Scientist: The target is a bacterial IrrE N-terminal-like domain-containing protein: MTTQEKVENWFVPLSTEDLTLKQAHSQLDDFGLEQEDVPLIIQLVENPKFDLPGIDIFHGATNLETHDFIHILLGRGVMIKDEAFVLGFTMGSSNRVTTTEESLFGFITKHVYPKDYRFTDEDLEIFKDAVRLGFISDCQALAKVEYTKYLDWPLNKIRDDIGIEVELLKAYYAIEAKRYPHIKECNRNLVGF

The starting minibinder is: LFEQLSPLGQYYAFRYMSMVLAQILHKLYGDSDDDDDPDRKRKDDFPGLKDDVKHYEEFDDFQ

Here is the predicted structure of the unmutated complex.
Amino acid sequence: MTTQEKVENWFVPLSTEDLTLKQAHSQLDDFGLEQEDVPLIIQLVENPKFDLPGIDIFHGATNLETHDFIHILLGRGVMIKDEAFVLGFTMGSSNRVTTTEESLFGFITKHVYPKDYRFTDEDLEIFKDAVRLGFISDCQALAKVEYTKYLDWPLNKIRDDIGIEVELLKAYYAIEAKRYPHIKECNRNLVGF
Amino acid sequence: LFEQLSPLGQYYAFRYMSMVLAQILHKLYGDSDDDDDPDRKRKDDFPGLKDDVKHYEEFDDFQ
Repeated sequence: MTTQEKVENWFVPLSTEDLTLKQAHSQLDDFGLEQEDVPLIIQLVENPKFDLPGIDIFHGATNLETHDFIHILLGRGVMIKDEAFVLGFTMGSSNRVTTTEESLFGFITKHVYPKDYRFTDEDLEIFKDAVRLGFISDCQALAKVEYTKYLDWPLNKIRDDIGIEVELLKAYYAIEAKRYPHIKECNRNLVGF
Repeated sequence: LFEQLSPLGQYYAFRYMSMVLAQILHKLYGDSDDDDDPDRKRKDDFPGLKDDVKHYEEFDDFQ
């Protein structure tokens, strides 16, 4: 199986009980970037347009790590609809979300992104759904959680502690699977239930 | 610059760009202390949505 196929198939199912956050995250270490890609990715992300007060984008190597922890805790892989869901749910979990930030995300990802990576209307439907789910959720703001505390915790204990509502996620993932029956990353998220 | 990345590198850059975009937009437009801002989403706009999702047989809309 190629590295790209491994990445496309990777996820830690929401039903996973006994894995620790550290163990789950270590599964991504097997898909490491080529060493020559790392400097180029840093240059793309370190664009001065992203240097805003209170946001440390480049020193946020832990920011991507934090994002991957959220993927694990929501039981999602790293394909485009997984990203749309995780990003939307994270945005909504802040409990201080506006229509403007949601709409601008949709506009930029649909029209400004590199052509092969633009969000489709279906990707944005999932993003908007996820914003609303995160907003009505009783969980902590997922972007602000200190995940270093949880590295040795079983995943379900983390979900309980920060308030991730597994039954709400299962319910949405069932809706998602019915809406997008042709989409791989929408039809695997209930495995083990 | 983006075209210089391997296909896997391009995909990780895409993920990173999306995460950064969401954080920037939230900081610029989302993190408001103004409870009267009409642009801010309110819990009263989504009454019973959590229960509706859990009983989704005729669930029509998150909007």

Colleague: All structures and outcomes here are computed, and none has been tested experimentally.

Scientist: How does Y12R/Y16H fare in the binder's first helix?

Colleague: It ties with the start in silico and is not kept. R12 retains the tyrosine's contact with target L33 and adds a salt bridge to D37. H16 trades target I41, V45, L64 and a hydrogen bond to the G60 backbone for V38 and I42. Gains and losses may cancel.

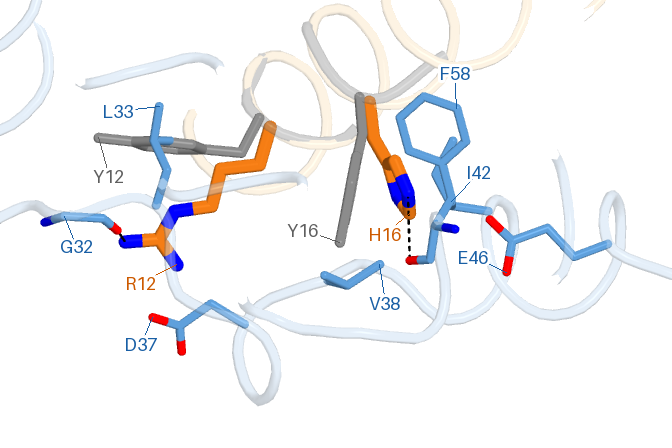
Y12R/Y16H near target L33, D37, V38 and I42, with old side chains gray, new ones orange and target residues blue. In every panel, a dashed line is a polar contact in that particular model; the text counts only contacts that most of the models share.

Scientist: What about Y11L/K41I?

Colleague: Again the prediction is level, so the start remains the working design. In the first helix, L11 cannot make tyrosine's hydrogen bonds to the backbone of target V78 and M79. In the long loop, I41 gives up a salt bridge to target E102, but removes a positive charge near R132 and reaches T98 and T99.

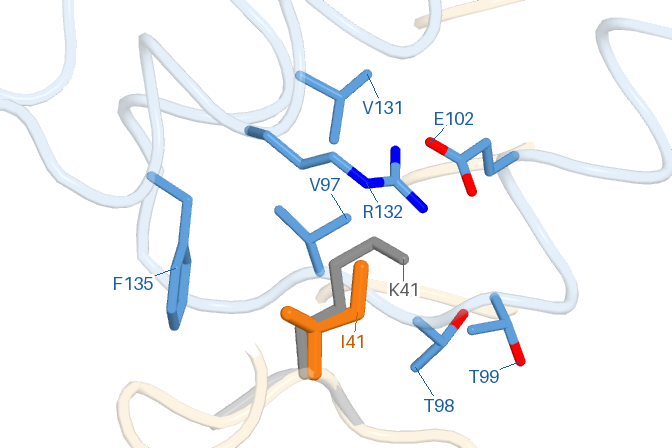
K41I among target V97, T98, T99, E102 and F135.

Scientist: And K43F/V53F?

Colleague: That mutant underperforms in silico. Loop residue F43 still meets target F135 but loses lysine's hydrogen bonds to N95 and the F135 backbone. In the second helix, V53 nestles among target L133, L168, A171 and Y172, whereas F53 finds no lasting partner, perhaps because it is too bulky. Either loss could matter.

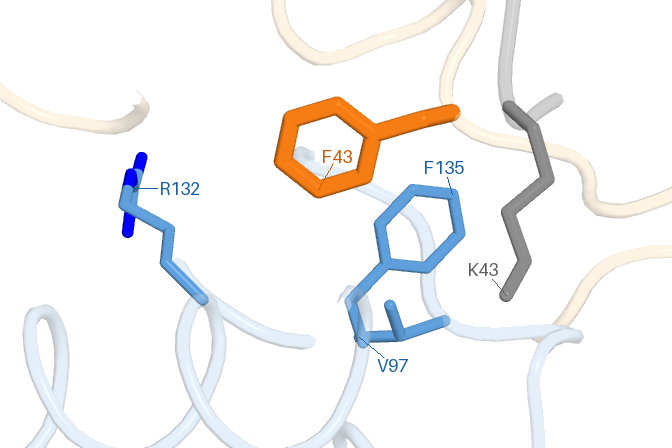
K43F near target V97, R132 and F135, with the old binder overlaid on the new pose.

Scientist: What happens with Y12I/R15I?

Colleague: It underperforms badly in silico, and no reliable bound arrangement emerges. In the working design, Y12 rests against target L33 and R15 forms salt bridges with D68 and E83. Isoleucine cannot pair with those acids, which is a plausible cause, though the substitutions are not separated.

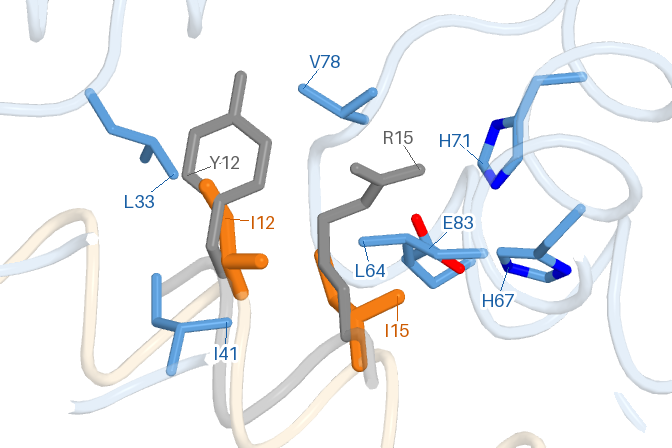
Y12I/R15I with target L33, H67, V78 and E83.

Scientist: How does K41Y do alone?

Colleague: It makes no appreciable difference in silico and is set aside. Tyrosine keeps the backbone pairing with target V97, replaces the E102 salt bridge with a hydrogen bond, and spreads onto T98, T99, V131 and R132. Nearby binder D39 loses contacts with target T99 and T100, possibly offsetting that gain.

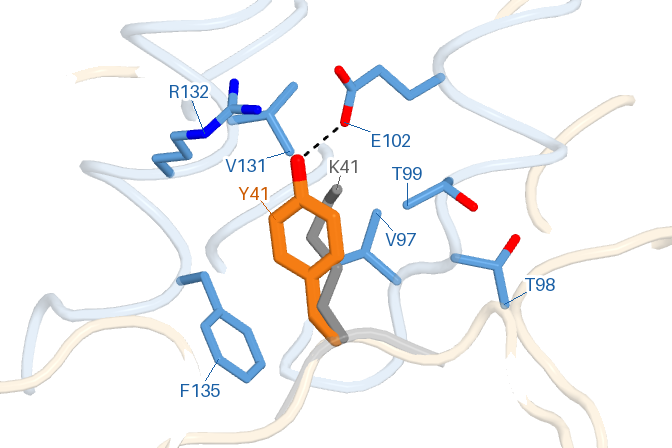
K41Y beside target V97, E102, V131, R132 and F135.

Scientist: And M17A/M19R, in the first helix?

Colleague: The mutant underperforms by a wide margin in silico. A17 touches target Y113 instead of P114. R19 stays against target L64 and H67 and gains a salt bridge to D68, but the binder shifts, and its F14 and R15 lose packing against target F119 and E83. A new charge pair apparently cannot make up for that disturbance.

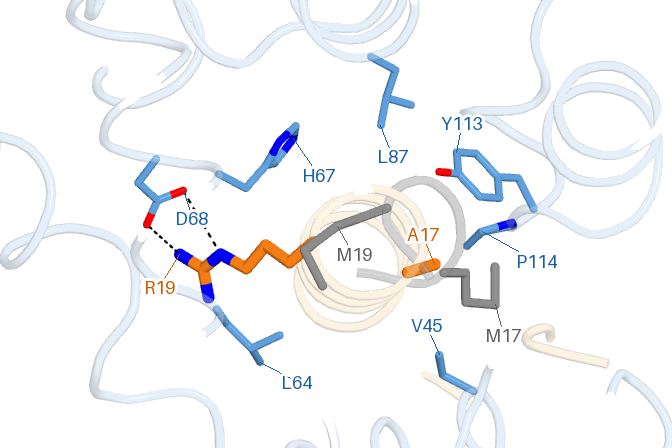
M17A/M19R near target L64, H67, D68, Y113 and P114.

Scientist: What does Y12K do?

Colleague: It outperforms the start in silico and becomes the working design. Where tyrosine leans on target L33, lysine lies against F31 and forms a salt bridge with D37, so a positive charge seems to suit this acidic spot. Arginine makes that bridge too without a net gain, but its partner Y16H clouds the comparison.

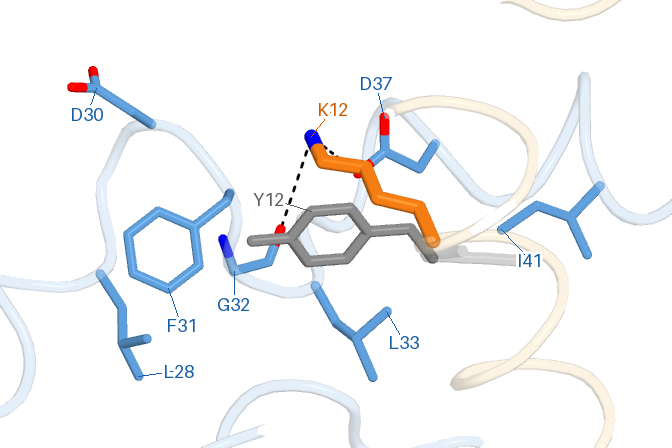
Y12K near target F31, L33 and D37.

Scientist: How about the loop substitutions R40E/F62M?

Colleague: In silico they heavily underperform the working design. E40 removes a like-charge encounter with target R96 but gains no stable partner. M62 lets go of target D129, R132, L133 and Y172, all contacted by the phenylalanine, and the binder repositions. The ring may anchor the tail, though R40E could share the blame.

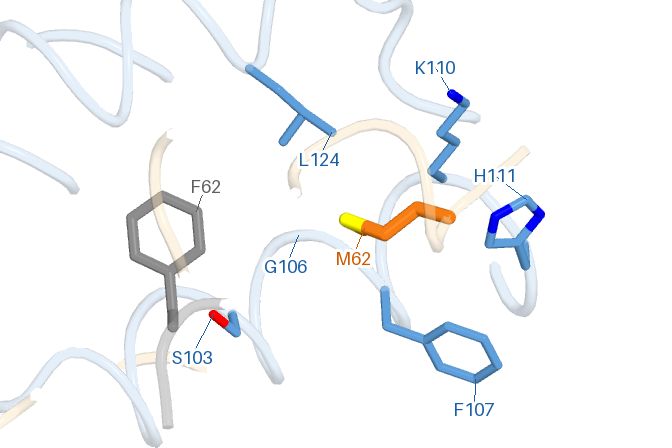
F62M with target S103, G106, F107 and K110, the old binder overlaid on the new pose.

Scientist: And L1A/I24V?

Colleague: This pair also underperforms severely in silico. At the N-terminus, A1 loses leucine's contact with target L44. In the first helix, V24 keeps target G54 but no longer reaches F58, and the binder moves. Both side chains shrink, so lost nonpolar contact is a possible explanation.

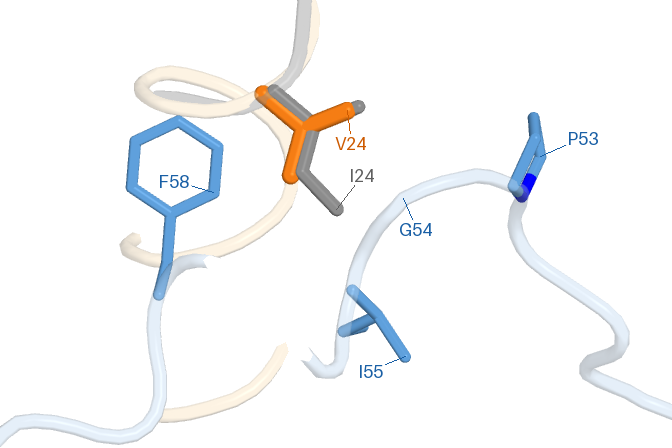
I24V beside target G54, I55 and F58.

Scientist: What comes of F46I/F59L?

Colleague: It underperforms sharply in silico. In the long loop, F46 lies against target R132 and F135, while I46 touches V97 instead. A flat ring probably suits those arginine and aromatic surfaces better. Near the tail, L59 preserves the contact with target I175, although that does not show it is harmless.

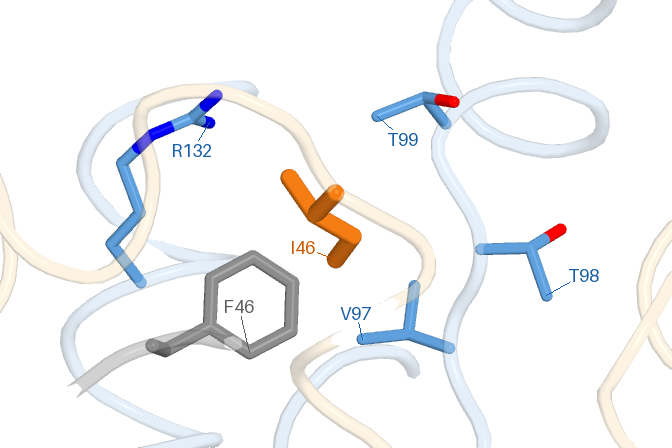
F46I near target V97, T98 and R132, with the old binder overlaid on the new pose.

Scientist: And I24Y/F59L?

Colleague: Here too the mutant greatly underperforms in silico. Y24 keeps target F58 and exchanges G54 for I57, L59 still meets I175, and binder V53 loses target Y172. These modest changes hardly explain such a drop. F59L appears in both of these mutants, making it a suspect, but it is never isolated.

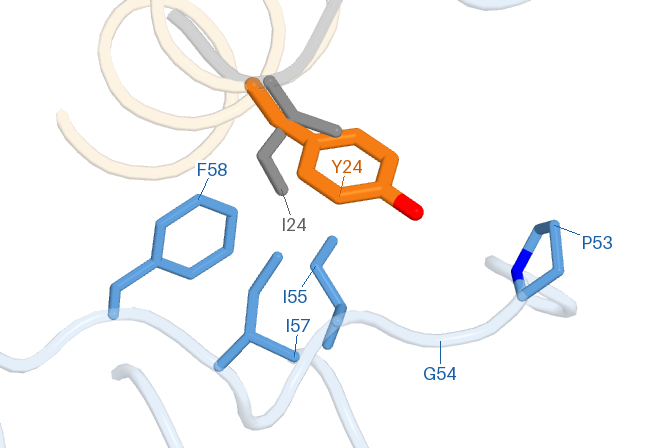
I24Y near target G54, I57 and F58.

Scientist: What if Y11L/K41Y joins Y12K?

Colleague: The combination outperforms the working design in silico, and both substitutions are carried forward. L11 leaves target V7 and V78, and its backbone hydrogen-bonds to Y117. Y41 again covers the surface around target V131, R132 and F135 and hydrogen-bonds to E102, without lysine's charge beside R132. Since K41Y alone is neutral in the starting design, the benefit may depend on L11, K12 or both.

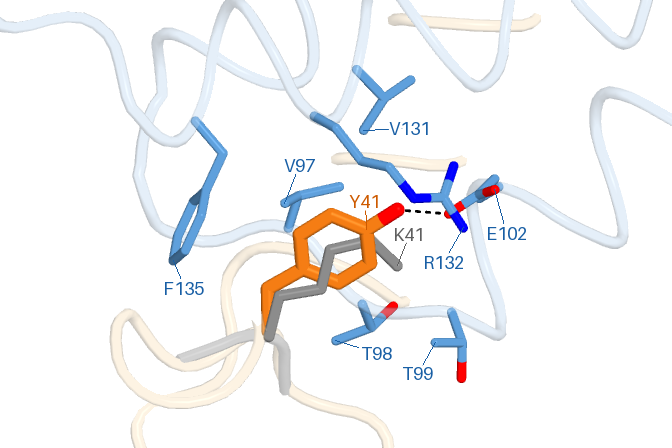
K41Y among target T98, T99, E102, V131, R132 and F135.

Scientist: How does L8A/K54F compare?

Colleague: It underperforms in silico. In the first helix, A8 loses leucine's contact with target V7, making a backbone hydrogen bond to Q4 instead. In the second, F54 extends from target L168 to E167 and A171. That broader contact may not repay the lost leucine, or removing a positive charge from acidic surroundings may itself cost something.

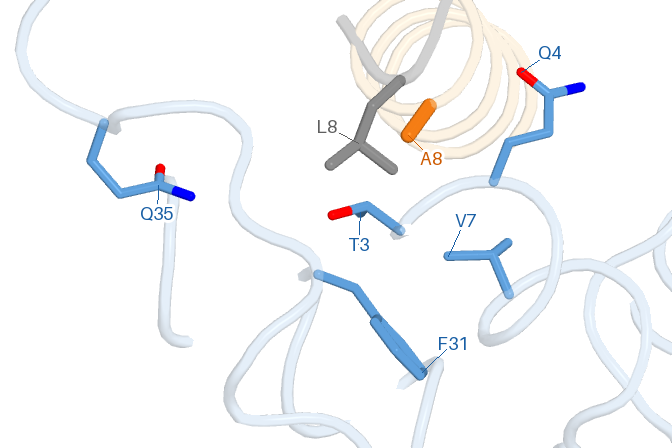
L8A near target T3, Q4 and V7.

Scientist: And L1G/V20N?

Colleague: This mutant outperforms in silico and takes over as the working design. G1 gives up target L44, and N20, in the first helix, only grazes F58 and T62, whereas valine sits against F58. Those local changes don't explain the gain. Elsewhere, binder G30 and Y41 add hydrogen bonds to target E101 and R132, suggesting a subtle resettling. It also shows that the design can do without L1.

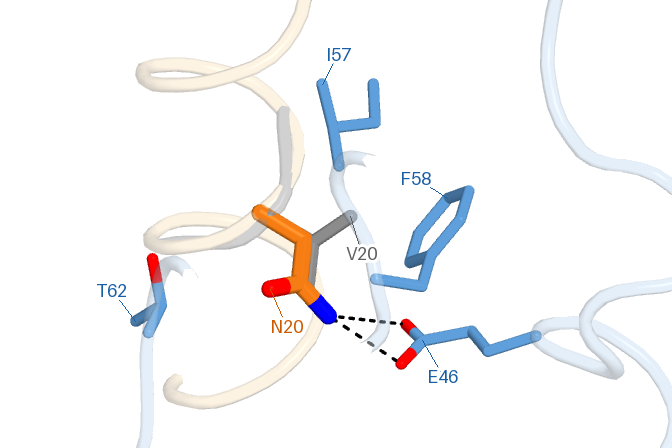
V20N near target I57, F58 and T62.

Scientist: What does F46T do?

Colleague: It underperforms the working design in silico. Threonine only brushes target F135 and I136, where phenylalanine covers both along with R132. The new hydrogen bonds from binder G30 and Y41 also disappear. This single substitution supports the idea that the ring helps seat the loop, consistent with the mutant carrying F46I.

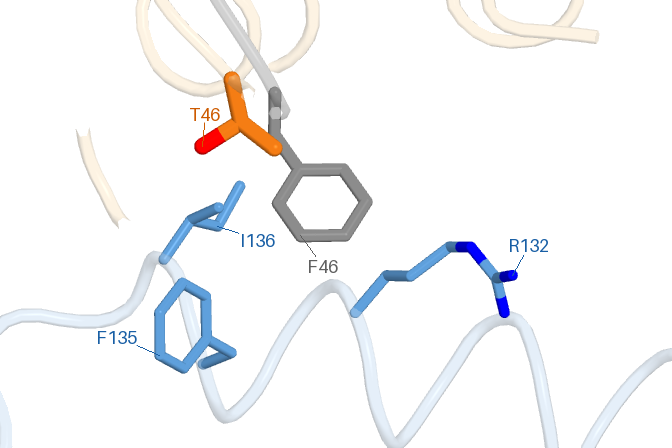
F46T beside target R132, F135 and I136.

Scientist: And S18E?

Colleague: It underperforms dramatically in silico. In the first helix, serine hydrogen-bonds to target Y113 through both side chain and backbone. Glutamate keeps only the backbone bond and reaches toward target L87 and F119, bringing its negative charge close to E83. Repulsion and crowding are likely causes, and binder M17 also loses target P114.

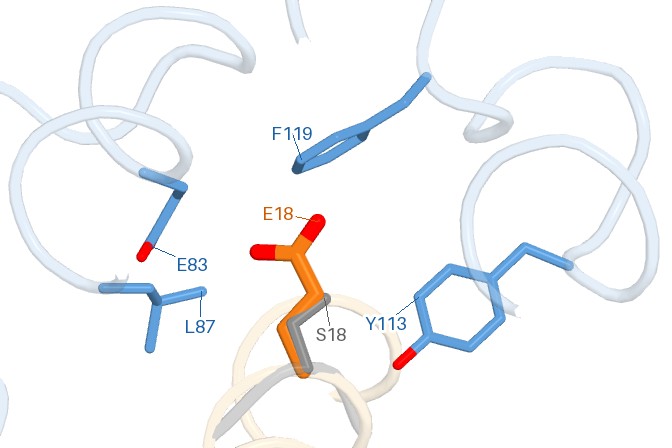
S18E among target E83, L87, Y113 and F119.

Scientist: Which design comes out best overall?

Colleague: The one carrying L1G/Y11L/Y12K/V20N/K41Y. It far outperforms the start in silico, with a confidently predicted interface: GFEQLSPLGQLKAFRYMSMNLAQILHKLYGDSDDDDDPDRYRKDDFPGLKDDVKHYEEFDDFQ

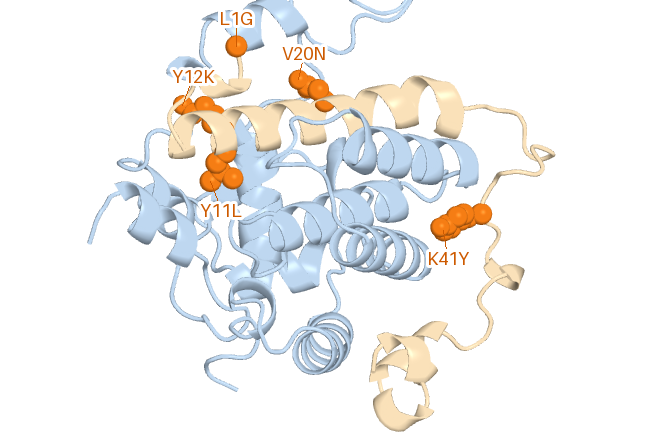
The final complex, with the target pale blue, the binder pale orange and side chains that differ from the start as orange spheres.

Scientist: So what does this target want from a binder?

Colleague: The predictions favor a first helix that combines positive charges with nonpolar contacts. Binder K12 pairs with target D37, and R15 with D68 and E83. Position 18 favors small, neutral serine beside target Y113. Around them, binder F14 meets target I80, Y113 and F119, M17 meets P114, M19 meets L64 and H67, and L21 and L25 meet F105, though these roles are not tested individually.

In the long loop, the models favor phenylalanine at 46 against target R132, F135 and I136, and tyrosine at 41 when accompanied by L11 and K12. Binder K43 supplies hydrogen bonds to target N95 and F135. Further along, compact V53 fits among target L133, L168, A171 and Y172, while F62 rests against D129 and Y172.

The clearest things to avoid are an acid at 18 and a small polar residue at 46. Paired substitutions also argue, less directly, against removing the charge at 15, enlarging 53, or replacing the methionines at 17 and 19, the isoleucine at 24 or the rings at 59 and 62. An added salt bridge or wider contact does not by itself raise predicted affinity, so each needs weighing against what the rest of the interface loses.